# Fitting a nanobody to the side of a helical bundle

The side of a helix poses an awkward chemical problem. Greasy side chains sit within a turn of polar and charged ones, so a binder that covers the first must also make up for the water it strips from the others. Our target, a bacterial four-helix bundle protein, offers just such a surface.

Here is the target: MKFEDLEVWKTSVELSILVYKQTKTLTDYGFKDQITRSALSIPSNIAEGFDRESNKETLYFLSVAKASCAELRTQIIIGEKVPFLNNEFSEYAKNETLKITTMLKALIRSRRSFN

And here is the starting nanobody: EVQLVESGGGVVQPGGSLRLSCAASGFTFDKDYMSWVRQAPGKGPEWVSSINWRFGQTLYADSVKGRFTISRDNSKNTLYLQMNSLRPEDTALYYCAKEDLYSPVLEYSSQGTLVTVSS

This is the structural model for those sequences.
């Protein structure tokens, strides 16, 4: 199974694209830089973990992806309240981070039983 | 130990129905989302449905909308998934998951319940 076949990878790629688009005109460059970095980290670490030969390394990169998703969710909540992000996007993005976190937990759980 | 215990899986014919249950042990459902996830043999996990425990808002994957219903019973501390009009592609190990933004050290285990849809 290739990482491109994973729903969690596809979902995190689509979310990353939207984060870039929704923050394109934002002038708070510190927030913009951090939130786009957090979003991009999710699919990047999923892909890297899935290409590893060692299950231990795979689990490490998947745990980093999950942590990045939690960071992103926090930044979306903050961005909505400041505001830097509109409510419609923020609600959509919160739902997507929920789906991503849930699937990453399932993937990590499944991988722990491989040994 | 905190556990989520799934039950209600089995073998059914296409078009049939099943009701899955997920009971929490060692904690109480509260403000969080609870989710159903499934994993078919040889595939990655697929998100199925979520419910906001406190407010009752529900989300469904497009592949199950109109066929599956997520619900909860606060008095029994139990999450449910009613699955109607089952198809062979619904065959998977189903498990529930808890999303908790505010308790990152709380770990839980779940074993899942197998649903097989075949003639």
């Amino acid at each position: 199974m290739k990482f491109e076949d994973l729903e969690v990878w596809k979902t995190s790629v689509e979310l990353s694209i939207l984060v870039y688009k929704q923050t394109k005109t934002l002038t708070d460059y510190g927030f913009k830089d951090q939130i786009t970095r957090s979003a991009l980290s999710i699919p990047s670490n999923i892909a890297e973990g899935f290409d590893r030969e060692s299950n231990k390394e795979t689990l490490y990169f998947l745990s980093v992806a999950k942590a990045s998703c939690a960071e992103l969710r926090t930044q979306i909540i903050i961005g909505e309240k400041v505001p830097f992000l509109n409510n419609e996007f923020s609600e959509y993005a919160k739902n997507e981070t929920l789906k991503i976190t849930t699937m990453l937990k399932a993937l990590i759980r499944s991988r722990r039983s491989f040994n | 130990e905190v556990q989520l215990v799934e039950s209600g899986g089995g073998v059914v014919q296409p078009g049939g129905s099943l009701r899955l249950s997920c009971a929490a042990s060692g904690f109480t459902f509260d403000k969080d989302y609870m989710s159903w996830v499934r994993q078919a043999p040889g595939k990655g996990p697929e998100w199925v449905s979520s419910i906001n425990w406190r407010f009752g808002q529900t989300l469904y994957a497009d592949s199950v909308k109109g066929r599956f219903t997520i619900s909860r019973d606060n008095s029994k501390n139990t999450l449910y998934l009613q699955m109607n009009s089952l198809r062979p592609e619904d065959t998977a190990l189903y498990y529930c998951a808890k999303e908790d933004l505010y308790s990152p050290v709380l770990e839980y285990s779940s074993q899942g319940t197998l649903v097989t849809v075949s003639s």

Nobody has measured binding here; every structure and outcome is a computational prediction. Numbering runs sequentially along each chain, without an antibody scheme.

At the start, the binder's Tyr33, Val37, Pro45 and Trp47 lie along the target from Leu98 to Leu107. Binder Glu99, in the CDR3 loop, forms a salt bridge with target Lys105. Each design mutates the best binder so far, which we call the incumbent.

## 1. p.Tyr102Phe

We begin by removing the hydroxyl from binder Tyr102, a CDR3 residue with no consistent target contact. As a variant of the incumbent, this is predicted to be a much weaker binder. It cannot be placed reliably on the target, and the contacts do not explain why.

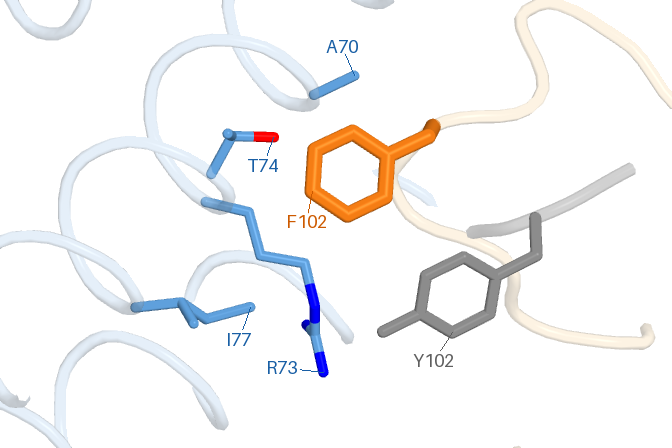
Here p.Tyr102Phe is laid onto the earlier pose, with the old side chain gray, the new one orange, and target Ala70, Arg73, Thr74 and Ile77 blue. Only one of the repeated predictions is pictured each time, with dashes for its possible hydrogen bonds; the text goes by what most predictions agree on, which may be fewer bonds.

## 2. p.Gln57Asn and p.Leu106Phe

Neither binder Gln57, in CDR2, nor Leu106, in CDR3, keeps hold of the target. The prediction for this pair: no real change in binding. The asparagine stays uninvolved and the phenylalanine only grazes target Lys105, presumably too little to matter. We keep the starting design.

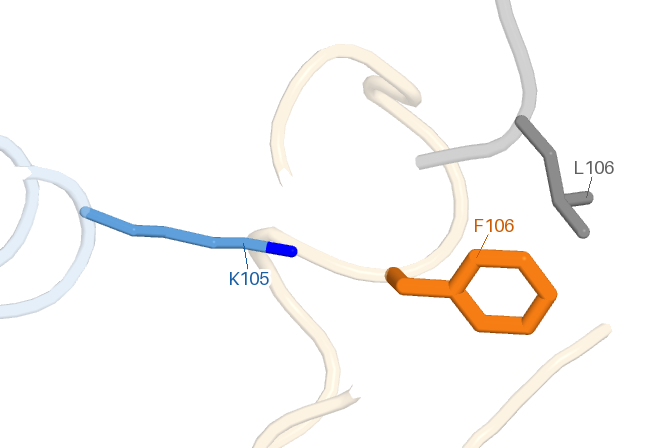
We see p.Leu106Phe beside target Lys105, with the old binder laid onto the new pose.

## 3. p.Ser35Val

Binder Ser35, just after CDR1, brushes target Leu98 and Thr102. Think of p.Ser35Val as a large upgrade to predicted binding. Valine settles against target Thr102, whose methyl group probably suits a small nonpolar neighbor. Binder Val37 and Lys98 lose their contacts, while binder Glu99, Asp100 and Ser103 add contacts with target Lys105. This design becomes the incumbent.

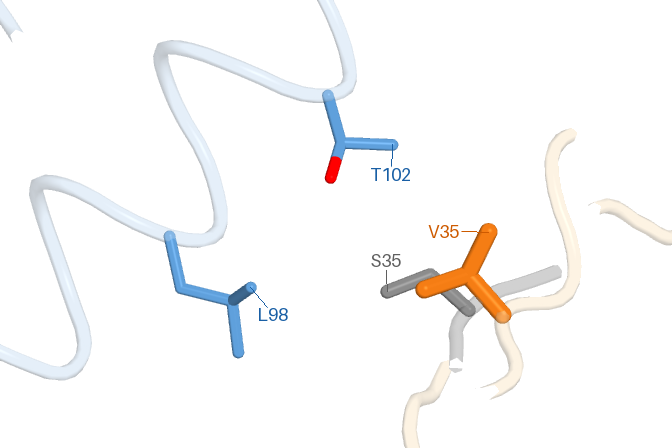
We see p.Ser35Val with target Leu98 and Thr102.

## 4. p.Leu101Ile and p.Ser103Asp

In CDR3, Leu101 rests against target Arg73 and Leu98, and binder Ser103 makes a backbone hydrogen bond with target Lys105. Modeling suggests that, with these mutations, the binder loses affinity. Both replacements keep those contacts, so the cause is unclear.

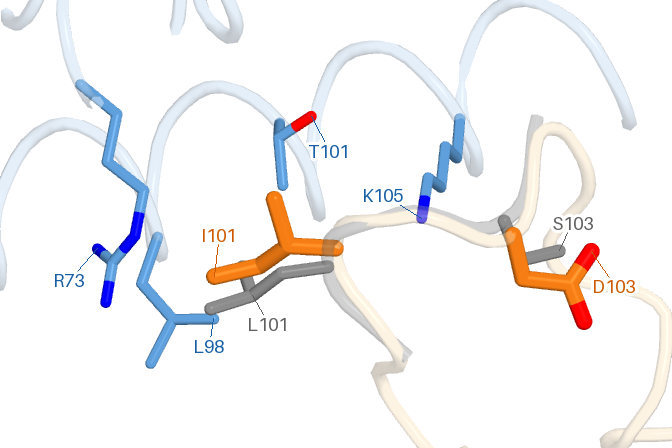
Here are p.Leu101Ile and p.Ser103Asp with target Arg73, Leu98, Thr101 and Lys105.

## 5. p.Pro104Glu

Binder Pro104 has a backbone hydrogen bond with target Lys66. With glutamate in its place, affinity will probably decrease. A salt bridge to that lysine does form, but other contacts shuffle: binder Trp47 leaves target Thr102, for instance, and binder Leu101 leaves target Leu98. Perhaps proline's restraint on the loop is worth more than a charge pair.

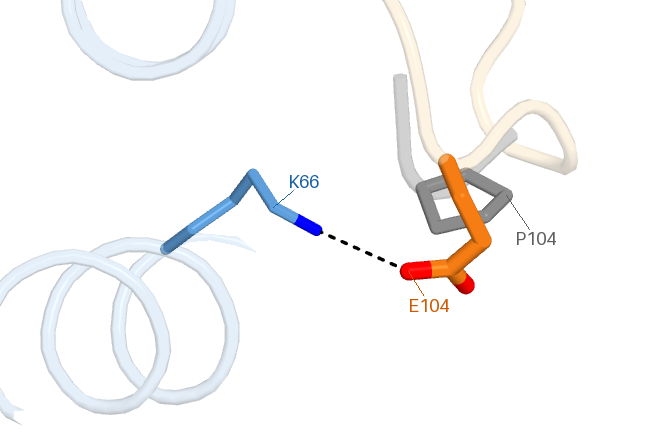
We see p.Pro104Glu beside target Lys66.

## 6. p.Glu99Lys and p.Leu101Ser

Binder Glu99 hydrogen-bonds to target Thr102 and pairs with target Lys105, while binder Leu101 leans on target Arg73 and Leu98. This variant is expected to bind far more weakly than the incumbent. No dependable arrangement emerges. Facing lysine with lysine plausibly causes repulsion, but we cannot separate that from losing the leucine.

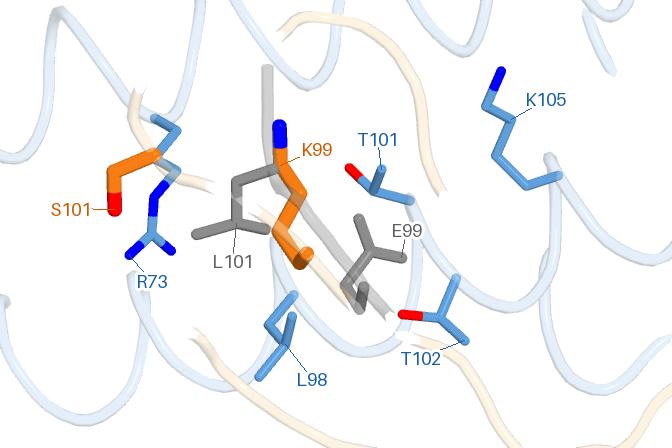
Here are p.Glu99Lys and p.Leu101Ser with target Arg73, Leu98, Thr102 and Lys105.

## 7. p.Ser50Arg and p.Gln57Pro

Binder Ser50, at the edge of CDR2, just reaches target Leu98; binder Gln57 has no regular partner. The computed verdict: a much worse binder. Its placement becomes uncertain. Arginine may crowd the interface, or proline may distort the backbone.

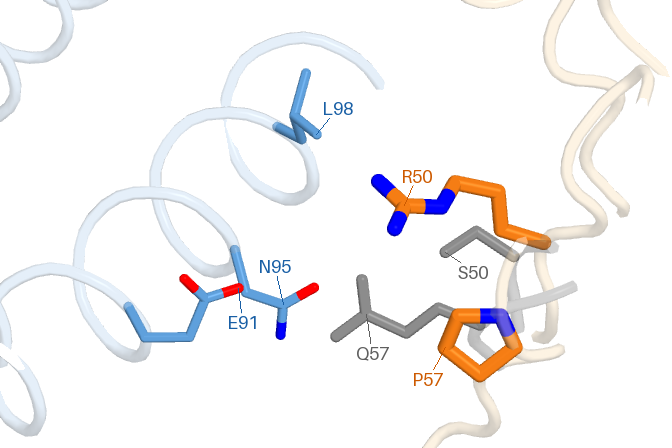
Here are p.Ser50Arg and p.Gln57Pro with target Glu91, Asn95 and Leu98.

## 8. p.Val35Gln and p.Leu106Trp

Binder Val35 sits against target Thr102, and binder Leu106 now lies against target Lys105 and Ala106. Think of this pair as a steep downgrade to modeled binding. No convincing complex forms. Both replacements are larger, so either could be overfilling its space.

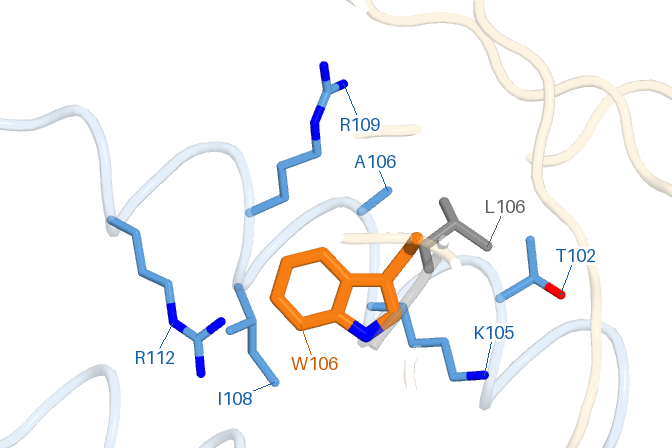
We see p.Leu106Trp with target Thr102, Lys105, Ala106 and Arg109.

## 9. p.Lys31Leu and p.Val35Ser

Binder Lys31, in CDR1, makes no lasting contact, whereas Val35 meets target Thr102. Modeling suggests that the binder loses a great deal of affinity with these mutations. The leucine finds no partner, the serine only skims target Leu98 and Thr102, and CDR3 loosens around target Lys105. Given design 3, we suspect the return to serine.

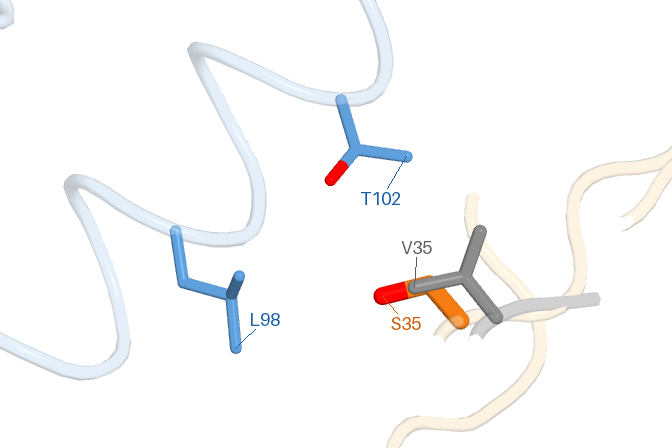
We see p.Val35Ser with target Leu98 and Thr102.

## 10. p.Glu99Ser and p.Val105Trp

Binder Glu99 engages target Thr102 and Lys105; binder Val105 lightly touches target Lys105 and Arg112. If we mutate both, affinity will probably fall sharply. Serine merely brushes target Leu98 and Thr102, and tryptophan holds on to nothing. The missing salt bridge is a likely cause, although the added bulk may also disturb the loop.

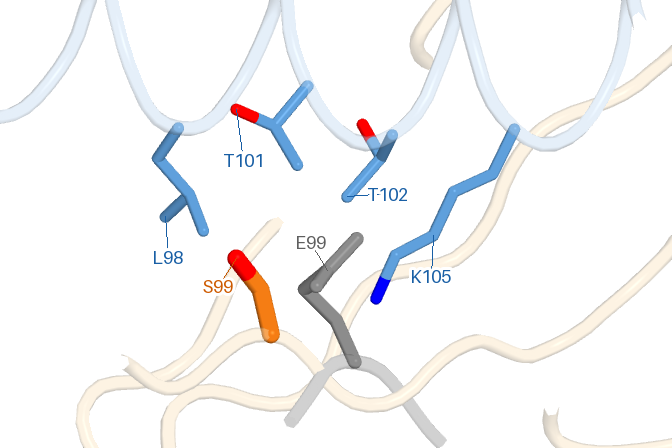
We see p.Glu99Ser with target Leu98, Thr101, Thr102 and Lys105.

## 11. p.Phe29Ser and p.Leu106Phe

Binder Phe29, in CDR1, has no persistent target contact, and binder Leu106 adjoins target Lys105 and Ala106. As a variant of the incumbent, this is predicted to be a stronger binder. The new ring spans target Thr102, Lys105 and Ala106. Binder Gln39 gains a hydrogen bond to target Ser110, and binder Asp100 trades its backbone bond with target Lys105 for a salt bridge, though binder Pro104 loses its bond to target Lys66.

Why does phenylalanine fare differently than in design 2? Val35 may have brought this part of the loop within reach, but the companion mutation also differs, so we cannot assign credit. Both mutations join Val35 in the new incumbent.

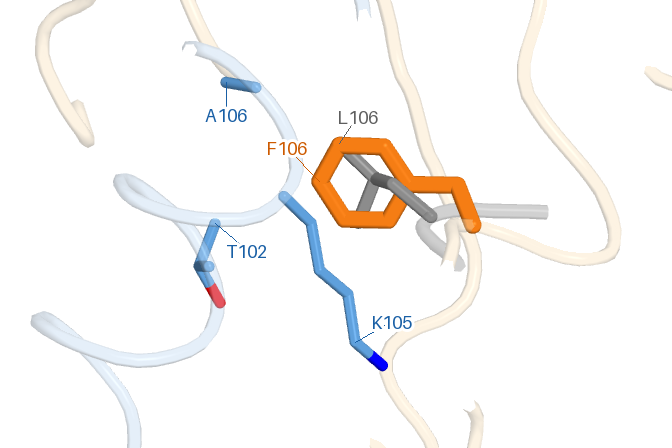
We see p.Leu106Phe with target Thr102, Lys105 and Ala106.

## 12. p.Glu99Met and p.Pro104Asp

Binder Glu99 now touches target Leu98 as well as bonding to Thr102 and Lys105; binder Pro104 grazes target Lys66 and Lys105. The prediction: a far worse binder. Methionine fits against target Thr101, Thr102 and Lys105, and aspartate pairs with target Lys66. Yet target Lys105 loses its salt bridges to binder positions 99 and 100. The lost charge, the lost proline or both may be responsible.

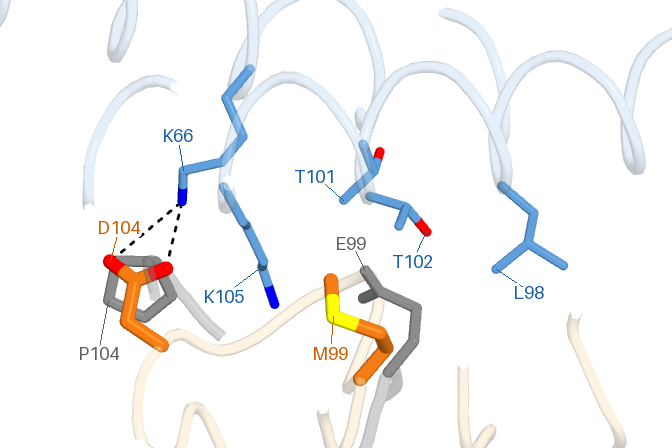
Here are p.Glu99Met and p.Pro104Asp with target Lys66, Leu98, Thr102 and Lys105.

## 13. p.Val35Tyr

We return to binder Val35, nestled against target Thr102. Think of tyrosine here as a major downgrade to expected binding. The nanobody finds no trustworthy position, probably because the ring is too large for a space that suits valine.

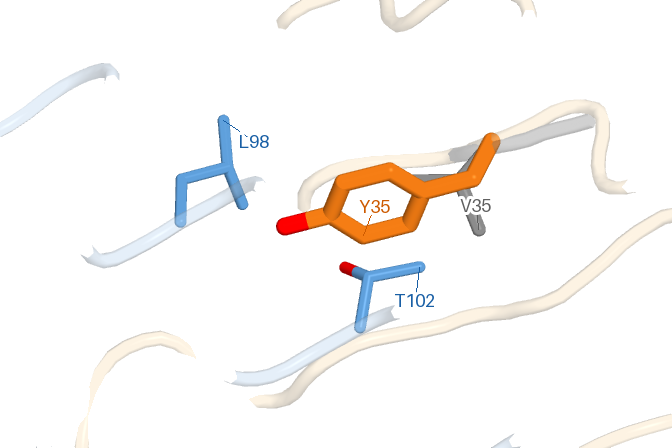
Here p.Val35Tyr is laid onto the earlier pose, beside target Leu98 and Thr102.

## 14. p.Leu59Trp

Binder Leu59, just beyond CDR2, rests on target Asn95. Modeling suggests that, with tryptophan, the binder loses much of its affinity. The ring keeps that contact and even adds a hydrogen bond, while binder Glu99 slips off target Leu98. Extra bulk may shift the binder, but the contacts hardly explain so large a loss.

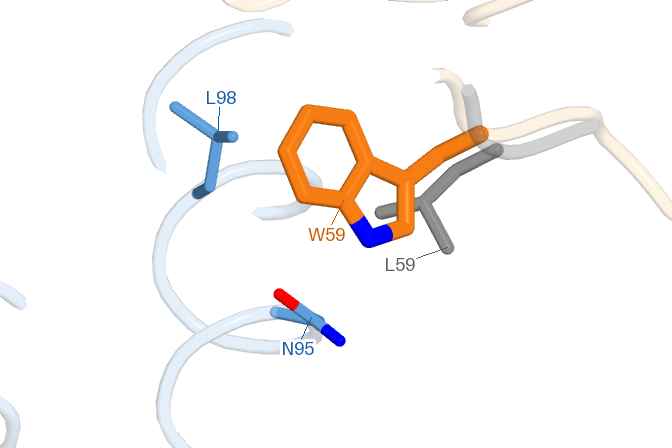
We see p.Leu59Trp with target Asn95 and Leu98.

## 15. p.Val35Ser

Now binder Val35, the neighbor of target Thr102, becomes serine with no accompanying mutation. In that event, affinity will probably drop steeply. Serine scarcely reaches the threonine, and binder Asp100 and Ser103 lose their bonds to target Lys105. We infer that valine both fills a space and helps seat CDR3.

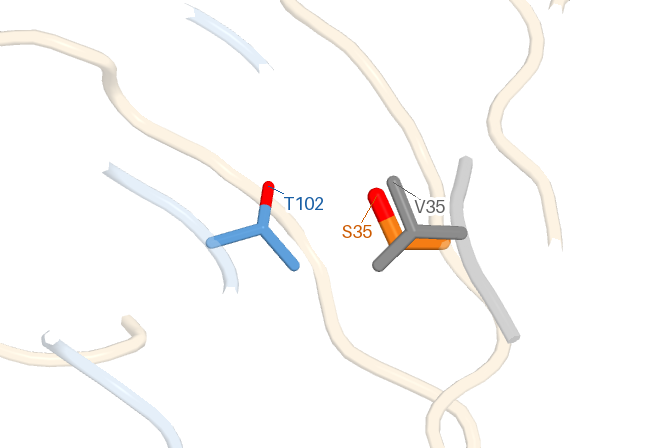
We see p.Val35Ser beside target Thr102.

## 16. p.Pro104Asn

Binder Pro104 makes only glancing contact with target Lys66 and Lys105. The asparagine variant is predicted to be a much weaker binder than the incumbent. It lies against target Lys66, but binder Gln39 loses its hydrogen bond and binder Asp100 its salt bridge. Again, proline seems to matter through loop shape.

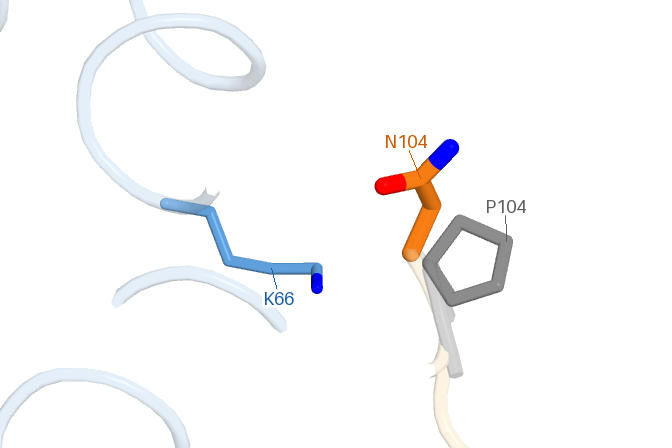
We see p.Pro104Asn beside target Lys66.

## What this target wants

The best overall is design 11, carrying p.Phe29Ser, p.Ser35Val and p.Leu106Phe. Its interface is modeled with confidence, and it is predicted to bind far better than the start.

Its sequence is: EVQLVESGGGVVQPGGSLRLSCAASGFTSDKDYMVWVRQAPGKGPEWVSSINWRFGQTLYADSVKGRFTISRDNSKNTLYLQMNSLRPEDTALYYCAKEDLYSPVFEYSSQGTLVTVSS

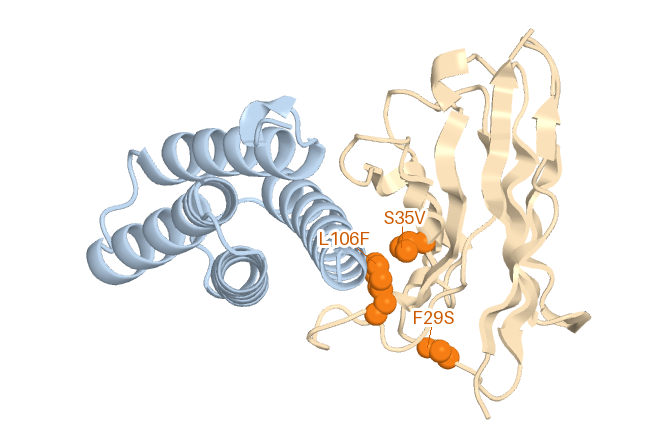
The whole final complex shows the target in pale blue and the binder in pale orange, with p.Phe29Ser, p.Ser35Val and p.Leu106Phe as orange spheres.

The predictions favor nonpolar cover along the target from Leu98 to Leu107, supplied by binder Tyr33, Pro45, Trp47, Leu101 and, on the clearest evidence, a compact valine at 35. Phenylalanine fits at binder position 106, although its contribution is never isolated. Around target Lys105, they favor acidic side chains at binder positions 99 and, more tentatively, 100, in a loop that keeps proline at 104.

They argue against serine or a large side chain at binder position 35, tryptophan at 59, and removing the hydroxyl of binder Tyr102. And they discourage trading an established fit for a new polar bond to target Lys66 or Asn95.